Shaping a minibinder against FecR

The target is FecR, the Fec operon regulator of Enterobacteriaceae, which helps control ferric citrate uptake.

Its sequence here, possibly a single domain: MTRVQAGTKGILSFSDKPLGEVIATLSRYRNGVLRCDPAVAGLRLSGTFPLKNTDAILNVIAQTLPVKIQSITRYWINISPL

The starting binder, 71 residues long: MSAREMRLEREFLSLYKRLSAKEAKASKKLQRRIERVEDRGDKLHVKFVKGKASEREFRRMLRKMKRMLAQ

Predicted complex (target, then binder):
Amino acid sequence: MTRVQAGTKGILSFSDKPLGEVIATLSRYRNGVLRCDPAVAGLRLSGTFPLKNTDAILNVIAQTLPVKIQSITRYWINISPL
Amino acid sequence: MSAREMRLEREFLSLYKRLSAKEAKASKKLQRRIERVEDRGDKLHVKFVKGKASEREFRRMLRKMKRMLAQ
Repeated sequence: MTRVQAGTKGILSFSDKPLGEVIATLSRYRNGVLRCDPAVAGLRLSGTFPLKNTDAILNVIAQTLPVKIQSITRYWINISPL
Repeated sequence: MSAREMRLEREFLSLYKRLSAKEAKASKKLQRRIERVEDRGDKLHVKFVKGKASEREFRRMLRKMKRMLAQ
């Protein structure tokens, strides 16, 4: 069973979680709108990340999964296929 | 989000893109007017997604964006 642990000592931990769920979780800790394209929502991510730098999590996602980070508006970011 | 809410968000995105395209070709005076409407729409969209603005408020904003495109 995969578990997400949020708010504990400022750390988010994901174990084999669908990217869509990871993005939904991150959205709660960010200003603006963060969306995940359905085409990539099923990709899997594991890791432990600091809550105070959610950009670090997005960068890791872009470096390790076949996705890109798109600024749709000033306040809306989409995670989409390459 | 509900199907209706997703449809409204898609409409917002379409209008936003069209305003951005119009802004790129507009006079300085018109550009400033479009920028203000884009900024207001963008901020209201965030509130709508987070449950801080009603569907009625959001639809009103979409109408404002449509009016700006007609100018």

The site on FecR includes strand residues V33, R35, I72, T73 and W76 and loop residues R30, N31, G32, R74 and Y75. The binder meets it with helices 1 and 2. All structures and binding outcomes here are computed, not measured. Each mutant is made from the baseline, the best design so far, and compared with it. Substitutions are always in the binder.

How does V49E compare with the baseline in predicted affinity? It falls far short. On helix 2, V49 rests against FecR's V33 and R35, whereas the mutant cannot be placed reliably on the target. Glutamate might seem a partner for arginine, but burying a charge beside V33 probably costs more than it returns.

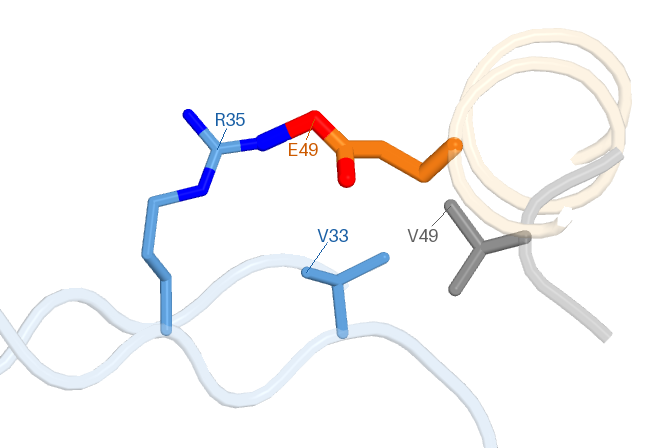
V49E beside FecR's V33 and R35, with the old side chain gray, the new one orange and target residues blue. In every panel, a dashed line is a polar contact in that particular model; the description keeps to bonds found in a majority of the models.

Which direction does predicted binding move with Y16N? Sharply downward. The ring of Y16, on helix 1, lies against FecR's T73. Asparagine is shorter and more polar, so it probably cannot cover that surface, and no dependable complex emerges.

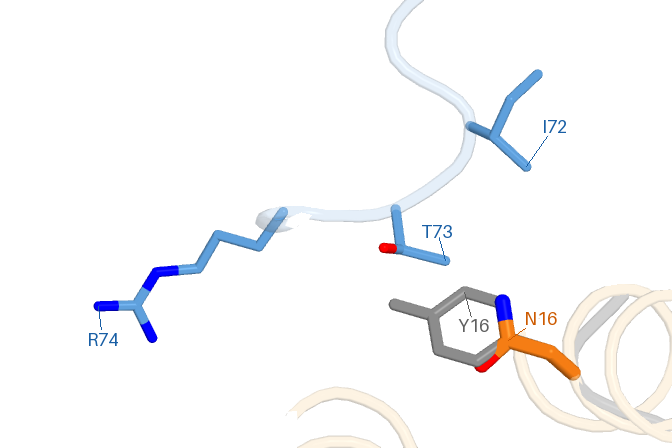
Y16N overlaid on the baseline's pose, with FecR's I72, T73 and R74.

Would F12E/V49Y be a step backward? Yes, predicted binding worsens greatly. F12 on helix 1 normally touches FecR's W76, and V49 touches its V33 and R35, but the mutant's placement is uncertain. A charge against tryptophan or a bulky ring in valine's space could each be responsible.

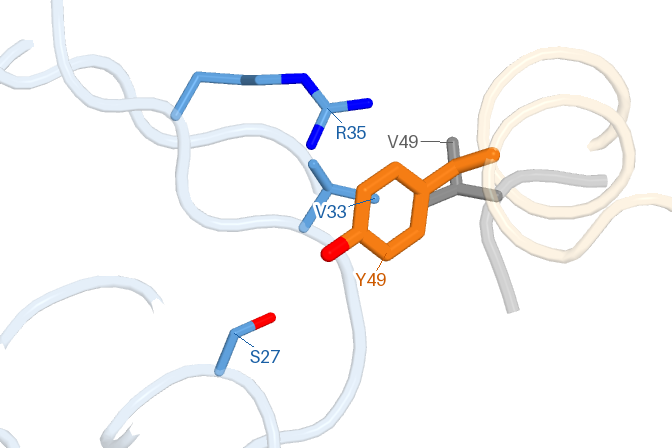
V49Y with FecR's S27, V33 and R35.

Does E9D/V49Q gain or lose affinity? It is predicted to lose a great deal. E9 on helix 1 forms a salt bridge with FecR's R35 and leans on its W76. Aspartate keeps the charge with less reach, while glutamine makes position 49 larger and polar. Either could explain why no convincing bound arrangement appears.

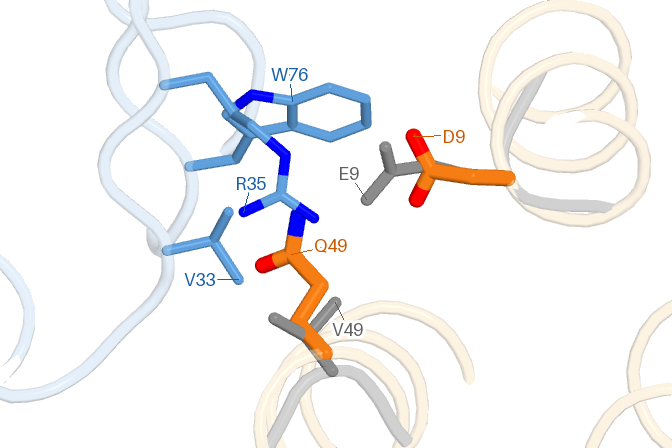
E9D/V49Q overlaid on the baseline's pose, with FecR's V33, R35 and W76.

How does V46S measure up to the baseline? Its predicted affinity falls short. V46 on helix 2 nestles against FecR's G32 and Y75. The smaller, polar serine probably fills that space poorly, though the model is too uncertain to show its contacts.

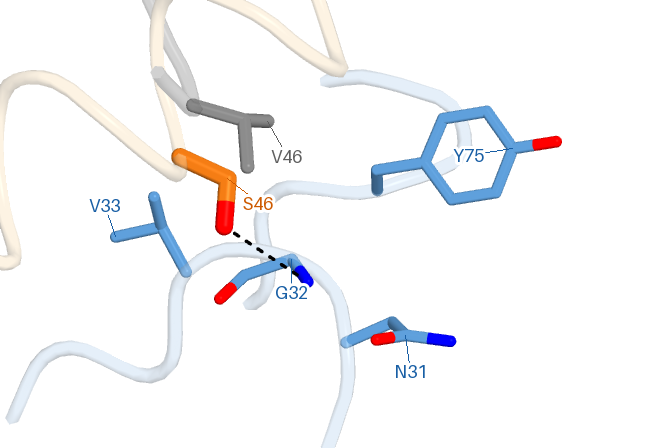
V46S with FecR's N31, G32, V33 and Y75.

Which way does E9V/K50S move predicted binding? Far downward. Valine cannot keep E9's salt bridge to FecR's R35. Serine is probably too short to replace K50, which reaches from helix 2 to hydrogen-bond with the target backbone at R30 and G32. The mutant has no trustworthy fit, and the two effects cannot be separated.

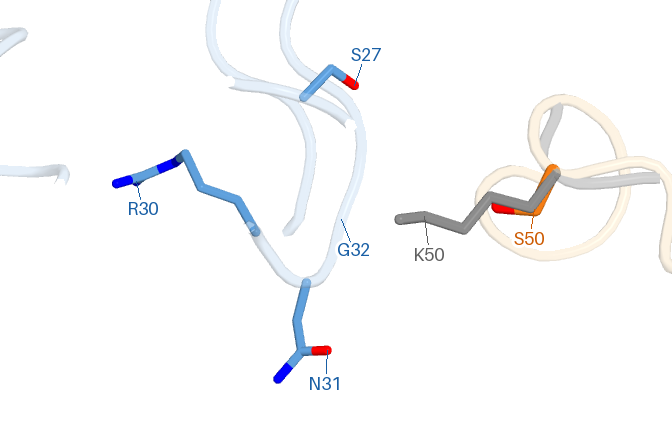
K50S overlaid on the baseline's pose, with FecR's S27, R30, N31 and G32.

Would E9K/V46S set the binder back? Yes, predicted binding is much worse. No reliable complex is found, as with V46S alone, but the drop is larger. That suggests added harm from E9K, plausibly because attraction to FecR's R35 turns into repulsion.

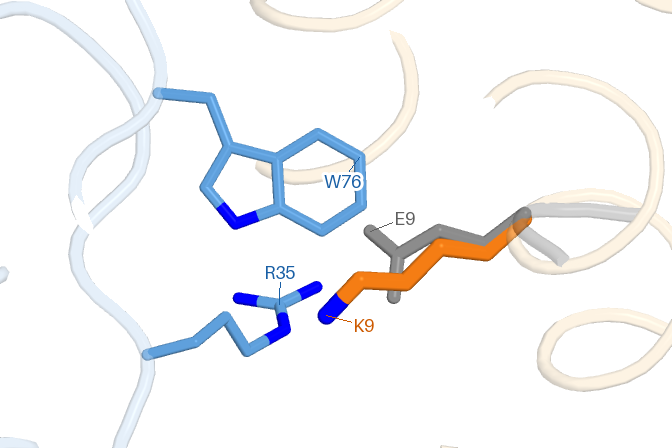
E9K overlaid on the baseline's pose, with FecR's R35 and W76.

Is affinity gained or lost with M6E/L13T? A large loss is predicted. On helix 1, M6 makes no lasting target contact, while L13 sits against FecR's I72 and W76. Threonine offers those residues less nonpolar surface, a plausible cause, but the mutant's position is unresolved and M6E may contribute.

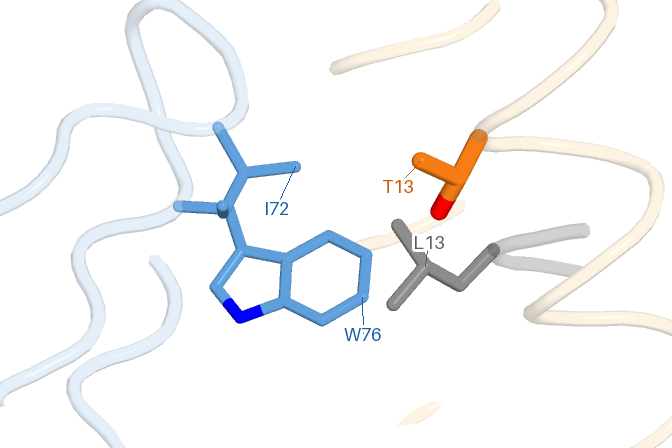
L13T with FecR's I72 and W76.

How does D42I/K50L compare in predicted affinity? It falls far below the baseline. D42 on helix 2 fits against FecR's T73 and Y75, hydrogen-bonding to T73 and the backbone of R74. Nonpolar side chains can reproduce neither these bonds nor those of the binder's K50, which may be why no clear binding mode emerges.

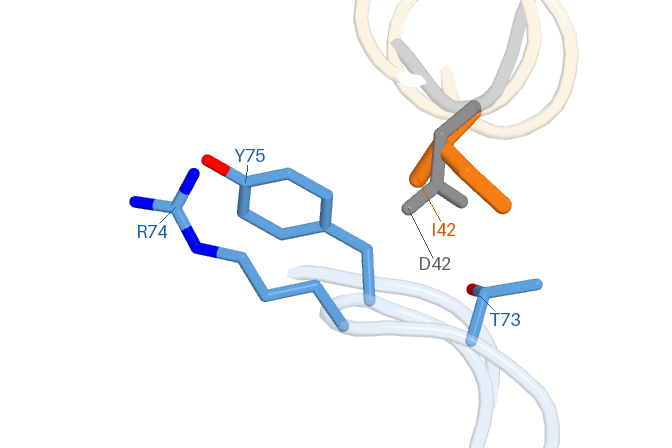
D42I overlaid on the baseline's pose, with FecR's T73, R74 and Y75.

Where does predicted binding go with S20E/E55S? Sharply upward. Neither position 20 on helix 1 nor position 55 on helix 3 contacts FecR consistently, before or after. Elsewhere, the binder's K17 gains a hydrogen bond to the backbone of FecR's I72. E20, about a helical turn away, might help orient that lysine, but neither substitution is tested alone. Both enter the baseline.

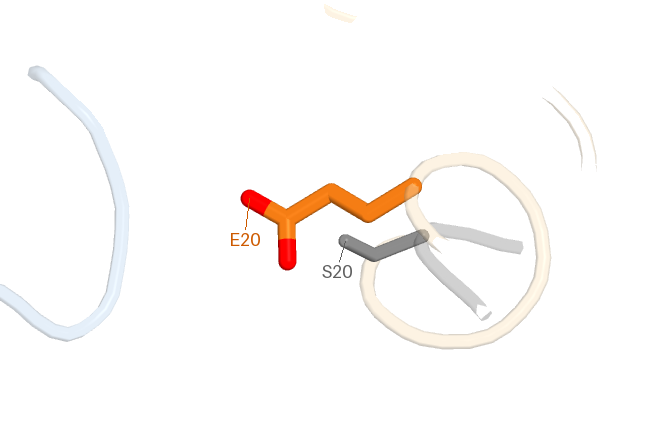
S20E, with no target residue near enough to draw.

Would E9Q/D42M be a step backward? Yes, a large one in predicted binding. Glutamine removes the charge that pairs with FecR's R35. Methionine cannot supply D42's hydrogen bonds, which in this baseline reach the target's T73 and the backbone of R74 and Y75. Either loss may matter, and the mutant cannot be positioned with confidence.

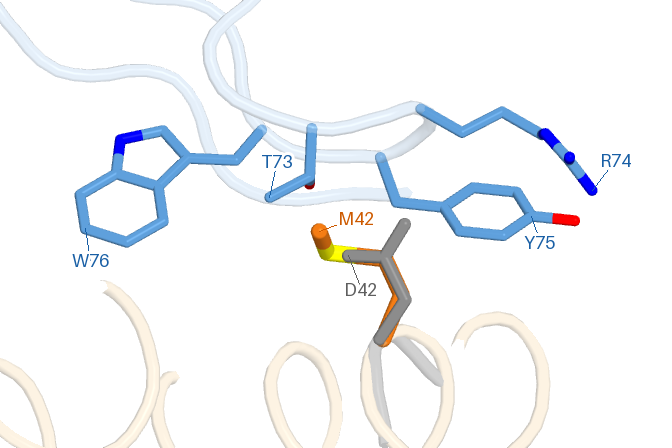
D42M overlaid on the baseline's pose, with FecR's T73, R74, Y75 and W76.

Does K29R gain or lose affinity? Neither; predicted affinity is about the same. This helix 2 position keeps its positive charge and has no regular target contact with either side chain. The binder's K50 recovers a backbone hydrogen bond to FecR's G32, absent in the current baseline, without evident benefit. K29R is not kept.

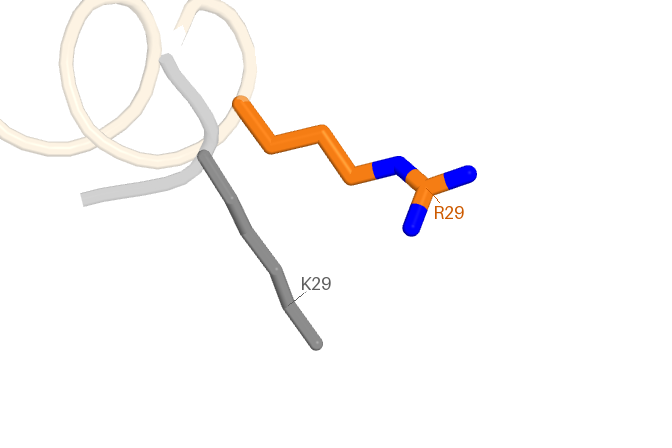
K29R, with no target residue near enough to draw.

How does K17I fare against the baseline? Its predicted affinity is lower. K17 on helix 1 donates a hydrogen bond to the backbone of FecR's I72, whereas isoleucine makes no persistent contact. This supports the idea that the lysine's bond is useful.

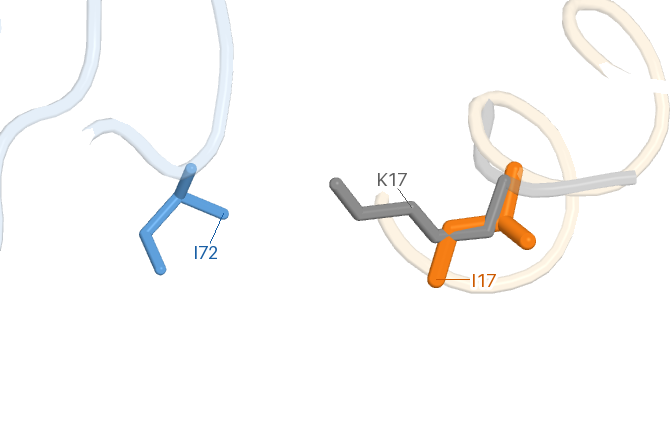
K17I with FecR's I72.

Which direction does predicted binding take with K50E? Steeply downward. The baseline's lysine hydrogen-bonds to the backbone of FecR's R30, and glutamate finds no stable contact. Backbone carbonyl oxygens suit a positively charged donor, so an acid is probably a poor match for this loop.

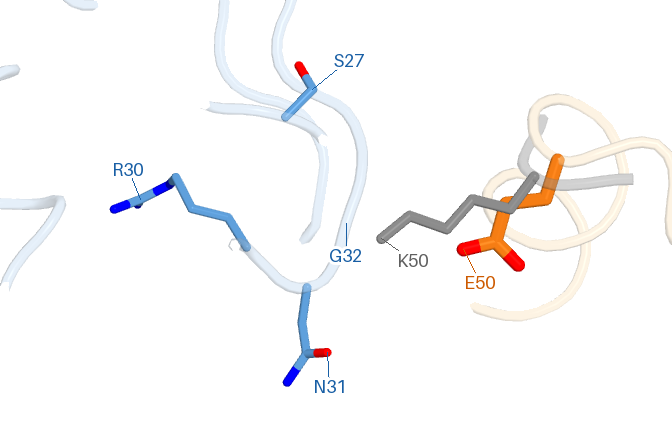
K50E with FecR's S27, R30, N31 and G32.

Would E9L/K50R cost the binder ground? Yes, predicted binding worsens greatly. Leucine gives up the salt bridge to FecR's R35. Arginine stays positive but may fit the target backbone at R30 differently from lysine. With no reliable structure and no test of K50R alone, its part remains unknown.

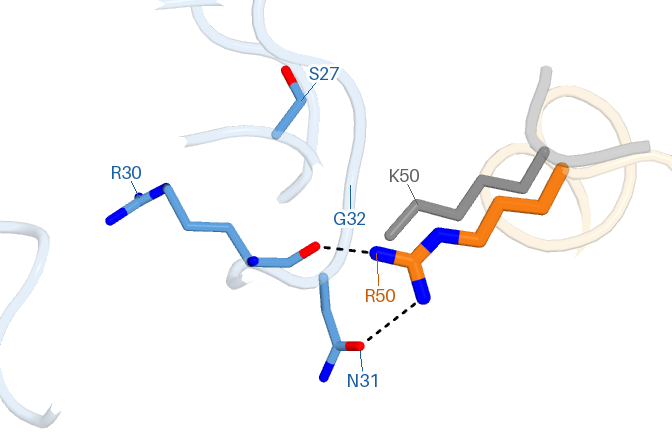
K50R with FecR's S27, R30, N31 and G32.

Does E35D gain or lose affinity? It is predicted to gain. The binder's E35, on helix 2, has no regular partner on the target, but D35 forms a salt bridge with FecR's R74. The shorter side chain may hold the same charge in a better place. The binder's D39 also gains a hydrogen bond to FecR's Y75. E35D joins the baseline.

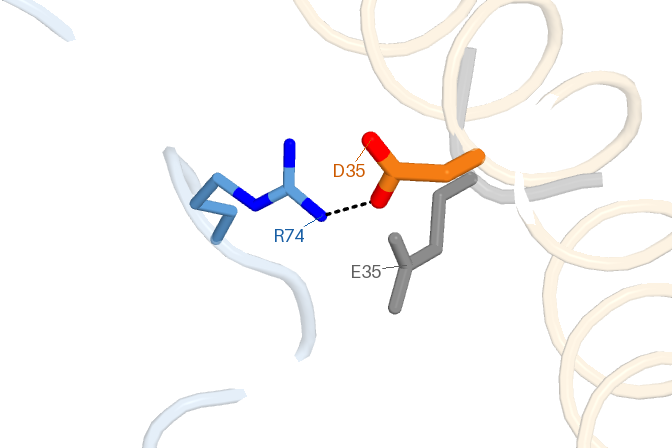
E35D with FecR's R74.

How does Y16F/D42N compare with the baseline? Its predicted affinity falls far short. Y16, against FecR's T73, loses only its hydroxyl, and D42, bonded to the target's T73 to Y75 stretch, trades an acid for an amide. Even so, no credible complex results. The hydroxyl, the charge or both seem to matter beyond shape alone.

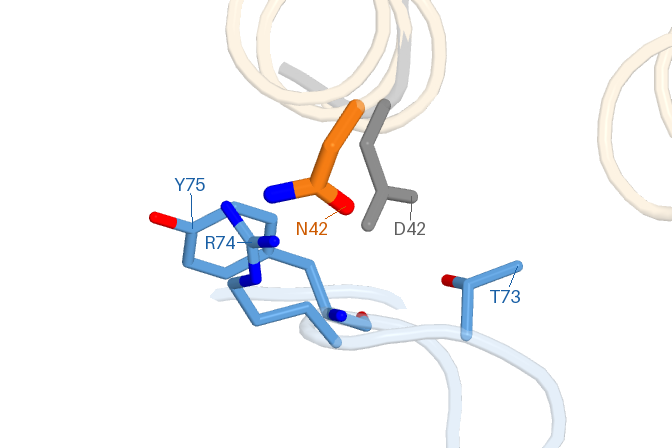
D42N overlaid on the baseline's pose, with FecR's T73, R74 and Y75.

Which way does predicted binding move with E38A/M61E? Upward. E38 on helix 2 only grazes FecR's R74, and alanine has no sustained contact; nor does either residue at position 61 on helix 3. Elsewhere, the binder's F12 now touches FecR's T73, its Y16 hydrogen-bonds to the backbone of R74, and its D39 settles against Y75. Trimming E38 may let the helices seat more closely, but the contacts do not reveal which substitution helps. Both are kept.

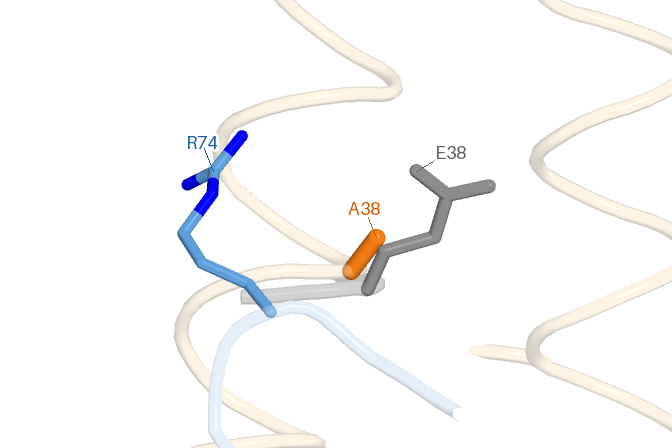
E38A with FecR's R74.

The best design overall is S20E/E35D/E38A/E55S/M61E. It has a confidently modelled interface and is predicted to bind far better than the start.

Its sequence: MSAREMRLEREFLSLYKRLEAKEAKASKKLQRRIDRVADRGDKLHVKFVKGKASSREFRRELRKMKRMLAQ

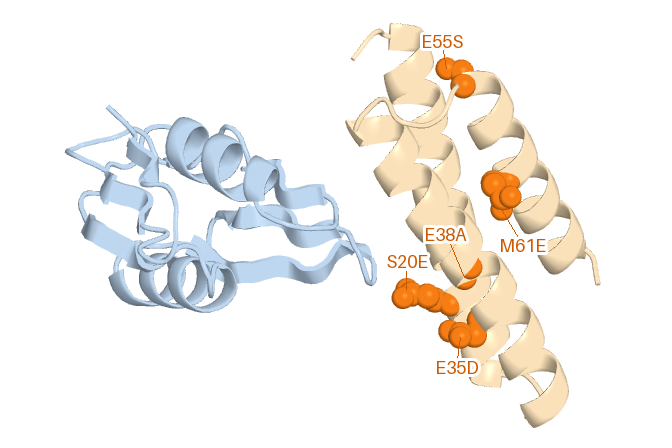
The final complex, with FecR pale blue, the binder pale orange and side chains that differ from the start as orange spheres.

Against FecR, the predictions favor nonpolar packing combined with precisely placed polar groups. On helix 1, that means aromatic F12 and Y16 and aliphatic L13 covering the target's I72, T73 and W76. On helix 2, it means compact valines at 46 and 49 beside the target's G32 and V33.

They also favor glutamate at binder position 9 facing FecR's R35, and aspartates at 35, 39 and 42 along its T73 to Y75 stretch. The evidence for E9 and D42 comes from paired substitutions, and that for D39 from contacts alone. Lysines at binder positions 17 and 50 supply hydrogen bonds to the target's backbone.

The predictions argue against polar replacements at the packing positions, against neutralizing or reversing the interface charges, and against assuming that a similar side chain is interchangeable. Positions with little or no target contact are worth exploring, since every predicted gain here begins at such positions and leaves the central interface residues in place.